The target is a TlpA family protein disulfide reductase from Alphaproteobacteria; the sequence used may be one domain of the protein. The binder is a nanobody (VHH).

Target sequence: MIGCRKPRLWQAALLLCLAVAAGARAEPPKQLATGEMANFVFLKAPQPTPEVSFVDGENRPLGLERFRGKVLLINFWATWCAPCRKEMKELDDLQRQLGGAKFEVLAISADRQGPSVIDAFYDEVGIKHLAKYNDASMKTHRAFKSLGLPTTVLLDHQGQEIGRLVGPAIWNAKEALALVGHYVAAVP

Starting nanobody: QVQLVESGGGLVQAGGSLKVSCAASGRTLSYWTLAWFRQAPGKEREFVSGINAGGSTDYADSVKGRFTISRDNTKNTVSLQMDSLKPEDTAVYYCAATELVILEFSPGPPYEYWGQGTQVTVSS

A model of the two together, with the target as the first chain:
Amino acid sequence: MIGCRKPRLWQAALLLCLAVAAGARAEPPKQLATGEMANFVFLKAPQPTPEVSFVDGENRPLGLERFRGKVLLINFWATWCAPCRKEMKELDDLQRQLGGAKFEVLAISADRQGPSVIDAFYDEVGIKHLAKYNDASMKTHRAFKSLGLPTTVLLDHQGQEIGRLVGPAIWNAKEALALVGHYVAAVP
Amino acid sequence: QVQLVESGGGLVQAGGSLKVSCAASGRTLSYWTLAWFRQAPGKEREFVSGINAGGSTDYADSVKGRFTISRDNTKNTVSLQMDSLKPEDTAVYYCAATELVILEFSPGPPYEYWGQGTQVTVSS
């Protein structure tokens, strides 16, 4: 019985206890925004995300609904973006460690030439685990208000935005694994 | 930490030229986006010019063709050459920096670091 001490009316107190318990569950784990994740900013509460369309490495269209049930780390980048390039191997390692039925890194490129330039970059730097996604129109980037690159957005397994980190980060650091792992552990 | 210090402001006659510079310390900003903003008395701060790490530049319409942004990565500086100055260019000019690659400079994302500003006054 969390936080409930004494019902005023036994039926109203039961509803109050349920409301208090429901309200108490919502606090973001701000202690996880530390070290390499110090610039990660939690939303006050999870928020719905925009409807978007992008393509996979074979230029087939898809949206975020395809990934429901997974925690998503959406990374907005481009092959010509120097600070983006610096973090891609760490994102690849994060995908290697946590990727699977419950988690995926969605590195969505803004490259206008489409997925073929992503292929070349992945081969050049030795990316082995990240899938290839692209939105040459940049409508997905703009829908998430990614006015600068890189921007990385964390979604829970229900497709709601938890928070984001603007700028590059070391995504395979212990703090990144702890932050992302917290939400992955909550997947049924 | 990054500190940004502007210099080169002053009083100049209309039609004249002035160069303001911004020196960065604490970190090398060679891969950063650098920008100039200005604020006239009683007005909101506005974008003037920006330069991405790759050298791509942008300018507010009011200064296009008259102002030139440049960077010197060996000196860790960004500069704004201001030619054909007008009284409406009178403002405090601020240097700003971010690690982001800017997709749209205006209304652009928030910048992480700001200088204290340098006064530019253009007399009629």

The site is largely nonpolar. It takes in the target's loop residues Trp80, Cys81, Met138, Leu147 to Pro150, Gly167 and Pro168, and the strand residue Val166. Neighbouring helices supply Pro83, His141 and two positive charges, Lys86 and Arg142.

All structures and changes in binding described here are computed, not measured. Numbering runs sequentially along each chain, without an antibody numbering scheme, and substitutions always belong to the nanobody. Each variant is built from, and compared with, the best design so far, called the template. The first template is the starting nanobody, which has no reliably modelled position on the target.

## Variant 1: L100R and L103F

The predicted affinity of the L100R/L103F variant falls below the template's. Two CDR3 leucines give way to a positive charge and an aromatic ring. Neither design docks convincingly, so no contact explains the decline.

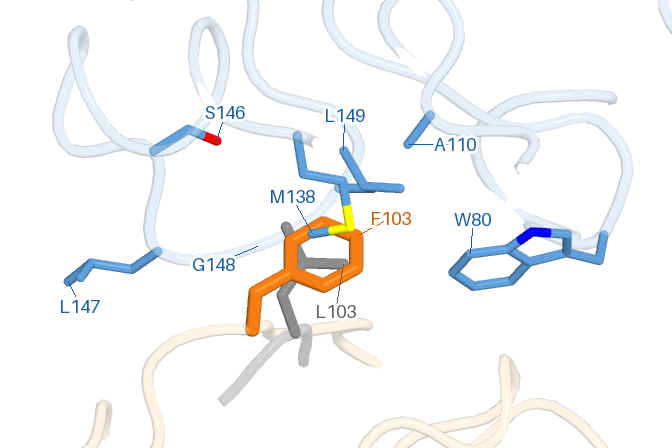
L103F near target Trp80, Met138 and Leu147 to Leu149, with the old side chain gray, the new one orange and target residues blue. The close-ups each come from a single predicted structure, whose polar contacts are dashed; only those that persist from model to model count as bonds in the text.

## Variant 2: I102A and L103Y

I102A with L103Y is predicted to impair binding. One CDR3 side chain shrinks to a methyl group while its neighbour becomes a phenol. The binding geometry remains uncertain, and the template is kept.

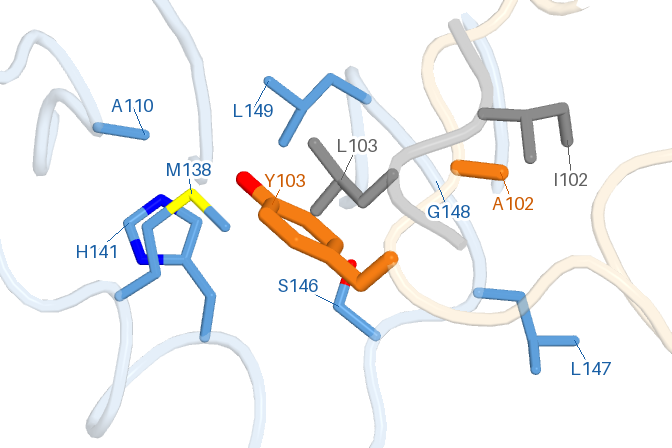
I102A and L103Y beside target Met138, His141 and Leu147 to Leu149.

## Variant 3: Y31E and V101R

Modelled binding with Y31E and V101R worsens. The pair puts a negative charge in CDR1 and a positive one in CDR3. Charges are costly to bury, but without a dependable complex we cannot tell whether that matters here.

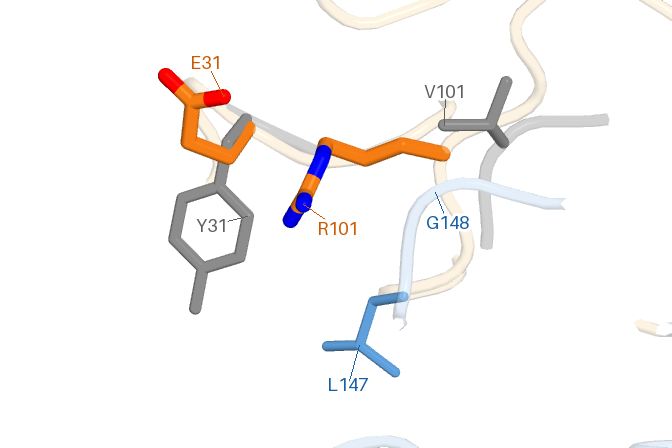
Y31E and V101R near target Leu147 and Gly148, with the old binder laid onto the new pose.

## Variant 4: L100M and L103N

What L100M and L103N produce is weaker predicted binding. In CDR3, methionine keeps position 100 nonpolar, whereas asparagine makes position 103 polar. No clear docking emerges, and the two effects cannot be separated.

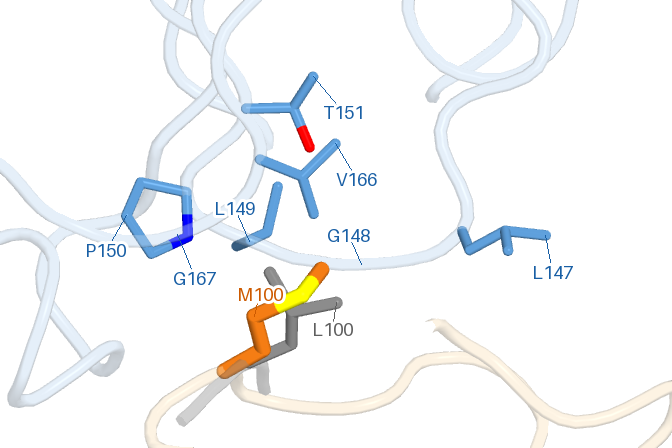
L100M beside target Leu147 to Thr151, Val166 and Gly167.

## Variant 5: L103F and E104W

For L103F with E104W, the prediction is weakened binding relative to the template. CDR3 gains two adjacent aromatic side chains and loses a negative charge, yet the nanobody still finds no definite seat.

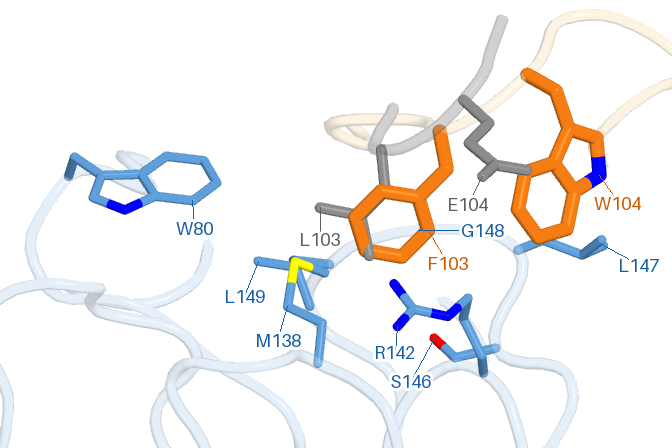
L103F and E104W near target Trp80, Met138, Arg142 and Leu147 to Leu149.

## Variant 6: G108D

The G108D variant's computed affinity sinks below that of the template. Aspartate adds charge and restricts the backbone just before two CDR3 prolines. Either change might disturb the loop, although the models are too uncertain to show it.

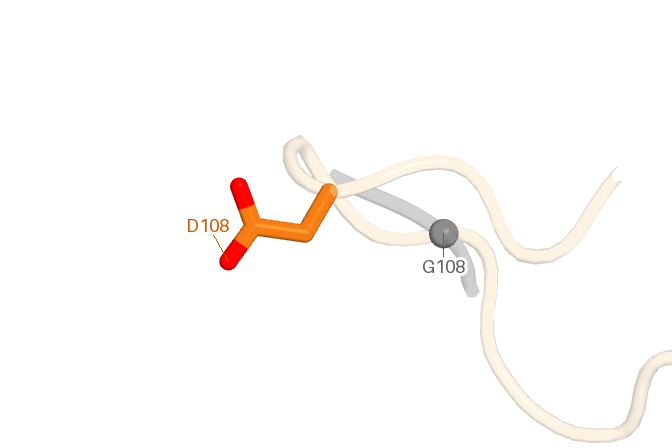
G108D, with the old binder laid onto the new pose and no target residue close enough to draw.

## Variant 7: L100W

L100W is expected to impair binding. This CDR3 position stays hydrophobic but now carries a large, rigid indole. The added surface does not settle the nanobody into a credible complex.

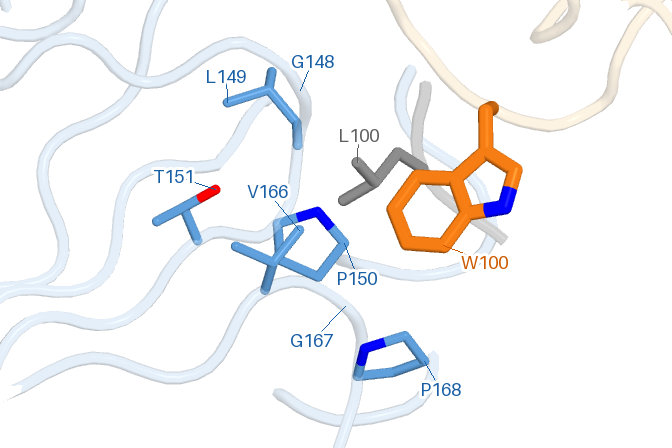
L100W beside target Gly148 to Thr151 and Val166 to Pro168.

## Variant 8: L103M

Predicted binding with L103M worsens. Methionine resembles leucine in size but is unbranched and more flexible. Contacts remain unassignable, but this single substitution suggests that hydrophobicity alone is not enough at CDR3 position 103.

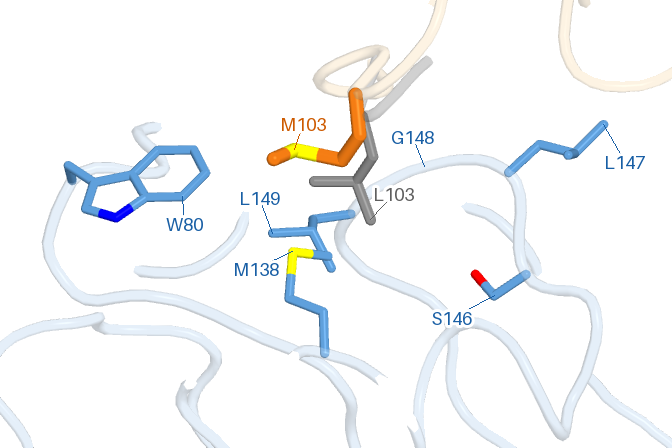
L103M near target Trp80, Met138 and Leu147 to Leu149.

## Variant 9: L100Y and L103I

Together, L100Y and L103I yield weaker computed binding. Tyrosine brings a ring into CDR3, and isoleucine moves the branch at position 103 closer to the backbone. Placement on the target is again unresolved.

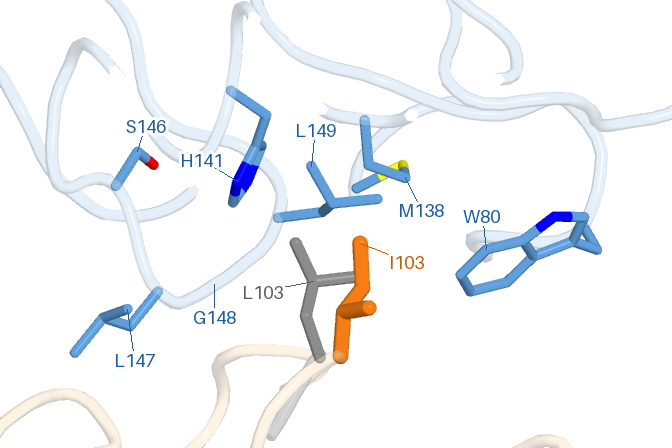
L103I near target Trp80, Met138, His141 and Leu147 to Leu149.

## Variant 10: I102Y and L103V

With I102Y and L103V, binding is predicted to be weakened relative to the template. Bulk shifts along CDR3 from position 103 to 102, with no trustworthy interface to account for the result.

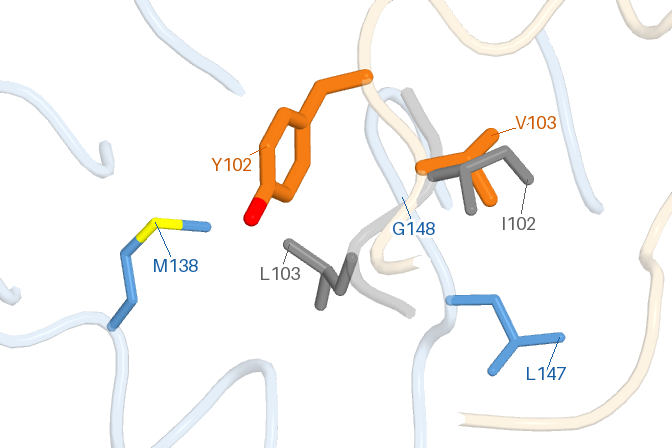
I102Y and L103V near target Met138, Leu147 and Gly148, with the old binder laid onto the new pose.

## Variant 11: I102V and L103E

The I102V/L103E variant's modelled affinity drops below the template's. Valine trims one carbon, and glutamate places a carboxylate in a hydrophobic stretch of CDR3. The docking stays ambiguous, and the starting nanobody remains the template.

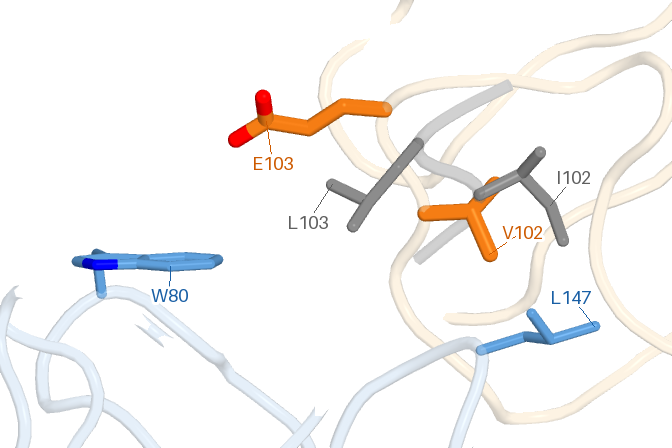
I102V and L103E near target Trp80 and Leu147, with the old binder laid onto the new pose.

## Variant 12: Y31G and L100M

Y31G with L100M is predicted to improve binding. Where the template had no defined interface, the nanobody's CDR3 Met100 now lies against target Gly148, Leu149, Val166 and Gly167. Glycines leave a shallow surface that a flexible, nonpolar chain can plausibly follow. In CDR1, Gly31 makes no consistent contact, though losing the tyrosine may clear an obstruction.

Neither substitution can take sole credit. L100M also appears in variant 4, which fares worse, but there Tyr31 is present and Leu103 is replaced. Both substitutions enter the template.

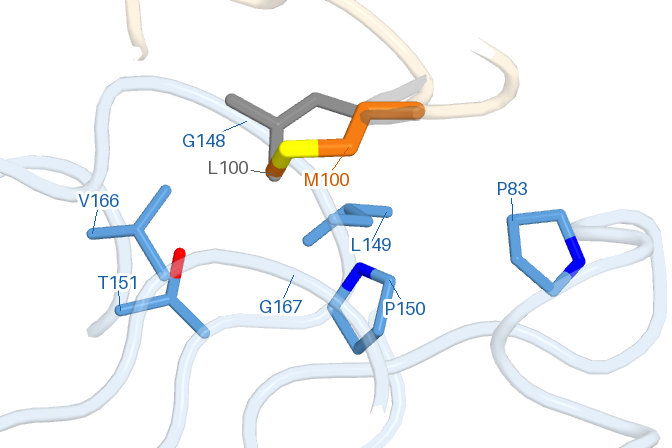
L100M beside target Pro83, Gly148 to Thr151, Val166 and Gly167.

## Variant 13: L103P and P109V

Computed binding with L103P and P109V worsens sharply. In the template's CDR3, Leu103 nestles against target Met138 and Leu147 to Leu149, and forms a main-chain hydrogen bond with target Leu147. The nanobody's Pro109 also rests on that leucine.

The variant loses any reliable placement. Proline lacks a backbone NH and constrains the chain, so it may disrupt the pairing at position 103, though P109V could contribute. Both are discarded.

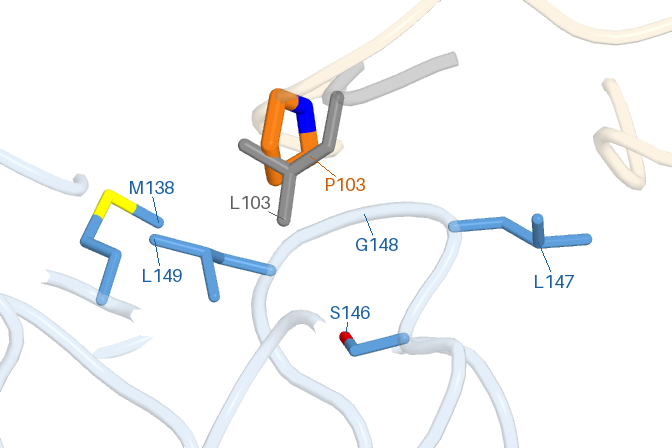
L103P near target Met138 and Ser146 to Leu149, with the variant laid onto the earlier design's pose.

## Variant 14: G54L and P109A

What G54L and P109A produce is tighter predicted binding. In CDR2, Gly54 had no lasting contact, whereas Leu54 leans on target Trp80, whose broad ring suits an aliphatic partner. In CDR3, Ala109 only grazes target Leu147, against which the proline had packed.

Two other packing contacts lapse: nanobody Val101 with target Leu149, and nanobody Leu103 with target Leu147. The new tryptophan contact may outweigh these losses, but neither substitution is tested alone. Both are carried forward.

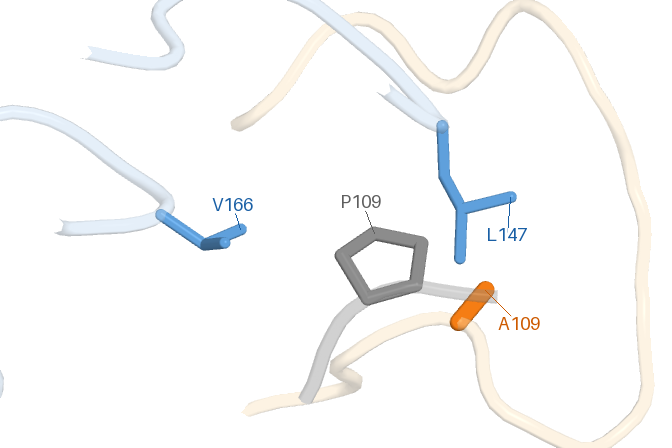
P109A near target Leu147 and Val166.

## Variant 15: T98I

For T98I, the prediction is greatly improved binding relative to the template. Yet neither threonine nor isoleucine at this position, near the start of CDR3, touches the target consistently.

The contacts change elsewhere. Nanobody Glu99 gains packing against target Pro168, and nanobody Ser106 meets target Leu147 as nanobody Glu104 stops packing there. Isoleucine keeps threonine's branched shape but is larger and has no hydroxyl, so it may support a better-fitting loop conformation. T98I joins the template.

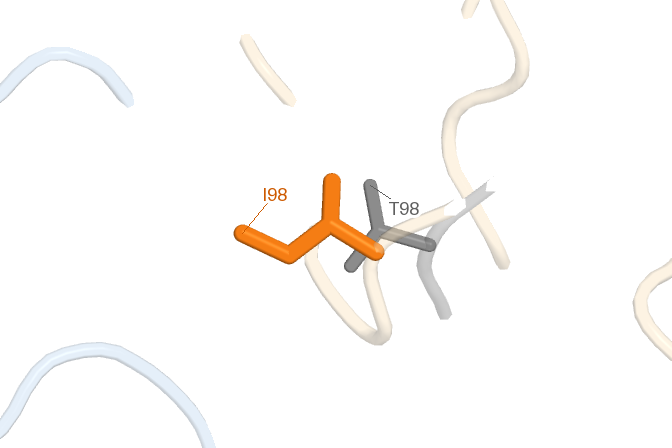
T98I, with no target residue close enough to draw.

## Variant 16: E104S

The E104S variant's predicted affinity stays about level with the template's. In CDR3, Glu104 makes a salt bridge with target Arg142 and a main-chain hydrogen bond with target Leu147. Serine gives up the first and preserves the second.

The salt bridge therefore seems to add little, perhaps because pairing the charges barely repays the cost of removing their water. With no clear gain, the template retains Glu104.

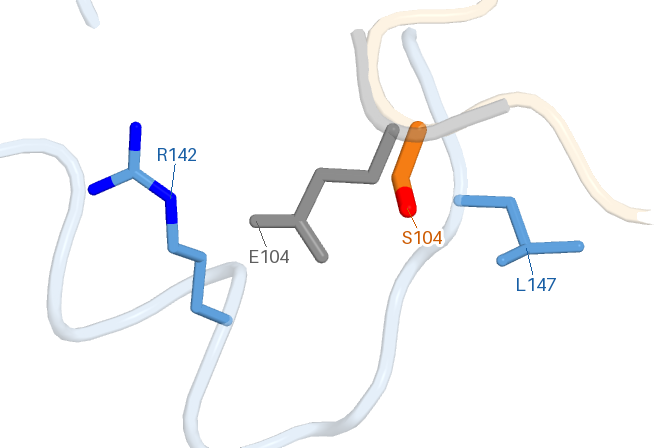
E104S beside target Arg142 and Leu147.

## Variant 17: G31S and L103Y

G31S with L103Y is expected to impair binding severely. The template's CDR1 Gly31 just brushes target Ala82 and Pro83, and serine holds no contact. Its CDR3 Leu103 fits against target Met138, His141, Gly148 and Leu149 while hydrogen bonding to the backbone of target Leu147.

The variant docks differently: Tyr103 pairs its backbone with target Leu149 and lies on target Pro150 and Gly167. The ring may not fit where leucine sat, although crowding from Ser31 cannot be excluded. Neither substitution is kept.

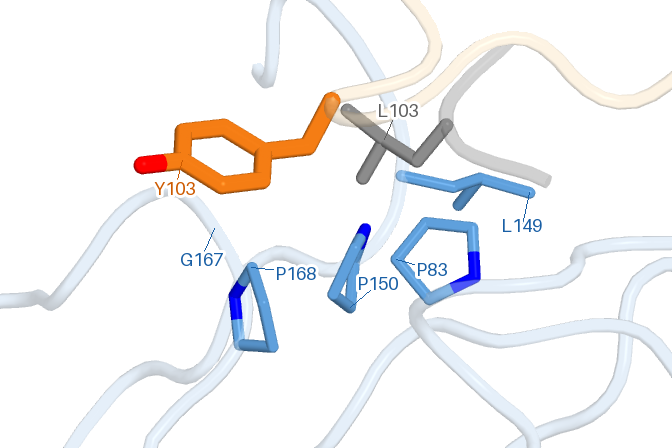
L103Y near target Pro83, Leu149, Pro150, Gly167 and Pro168, with the old binder laid onto the new pose.

## Variant 18: E99D and L103I

Modelled binding with E99D and L103I worsens greatly. In CDR3, the shorter Asp99 keeps glutamate's salt bridge with target Lys86 but loses its packing against target Pro83 and Pro168. Ile103 preserves the backbone bond to target Leu147 and contact with target Met138 and Leu149, but no longer reaches target His141 or Gly148.

Since the polar interactions survive, lost packing is the likelier cause, though its division between the two positions is unknown. The template stands.

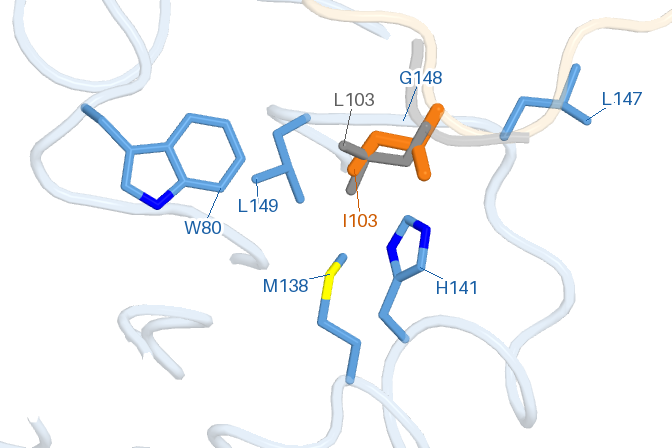
L103I beside target Trp80, Met138, His141 and Leu147 to Leu149.

## The resulting design

The best design overall is variant 15, carrying Y31G, G54L, T98I, L100M and P109A. It has a confidently modelled interface and is predicted to bind far better than the starting nanobody.

Final sequence: QVQLVESGGGLVQAGGSLKVSCAASGRTLSGWTLAWFRQAPGKEREFVSGINALGSTDYADSVKGRFTISRDNTKNTVSLQMDSLKPEDTAVYYCAAIEMVILEFSPGAPYEYWGQGTQVTVSS

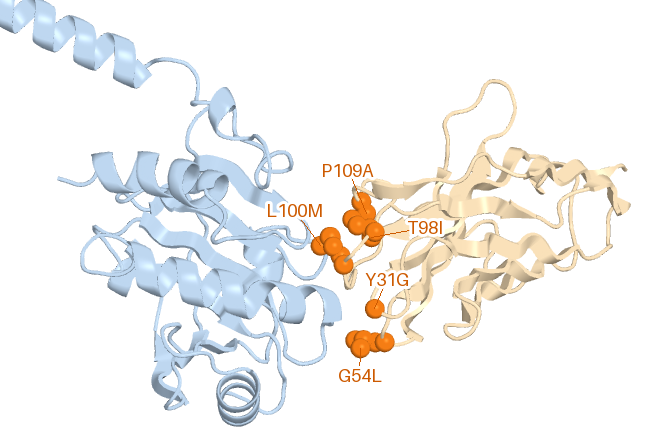
The whole final complex, with the target pale blue, the nanobody pale orange and side chains that differ from the start as orange spheres.

## What this target asks of a binder

The predictions favor a CDR3 that combines backbone pairing with closely fitted nonpolar side chains. Nanobody Val101 hydrogen bonds to the main chain of target Leu149 while covering target Trp80 and Cys81. Nanobody Leu103 and Glu104 both pair with the backbone of target Leu147, on which nanobody Ser106 rests.

Leucine is preferred at binder position 103, beside target Met138 and His141; every variant replacing it fares worse, although only methionine is tested alone. Flexible Met100 suits the surface formed by target Gly148 to Pro150, Val166 and Gly167, and Glu99 has the length to pack on target Pro83 and Pro168 while pairing with target Lys86. Isoleucine is strongly favored over threonine at binder position 98, apparently indirectly. Gly31, Ala109 and a Leu54 covering target Trp80 are supported only in combinations.

The charge at binder position 104 appears dispensable. Nanobody Arg27 sits near the like charge of target Lys86, a possible liability that remains untested. The models argue against replacing Leu103, even conservatively, and give no support to shortening Glu99, putting aromatic rings at position 100 or adding charges to the hydrophobic stretch of CDR3.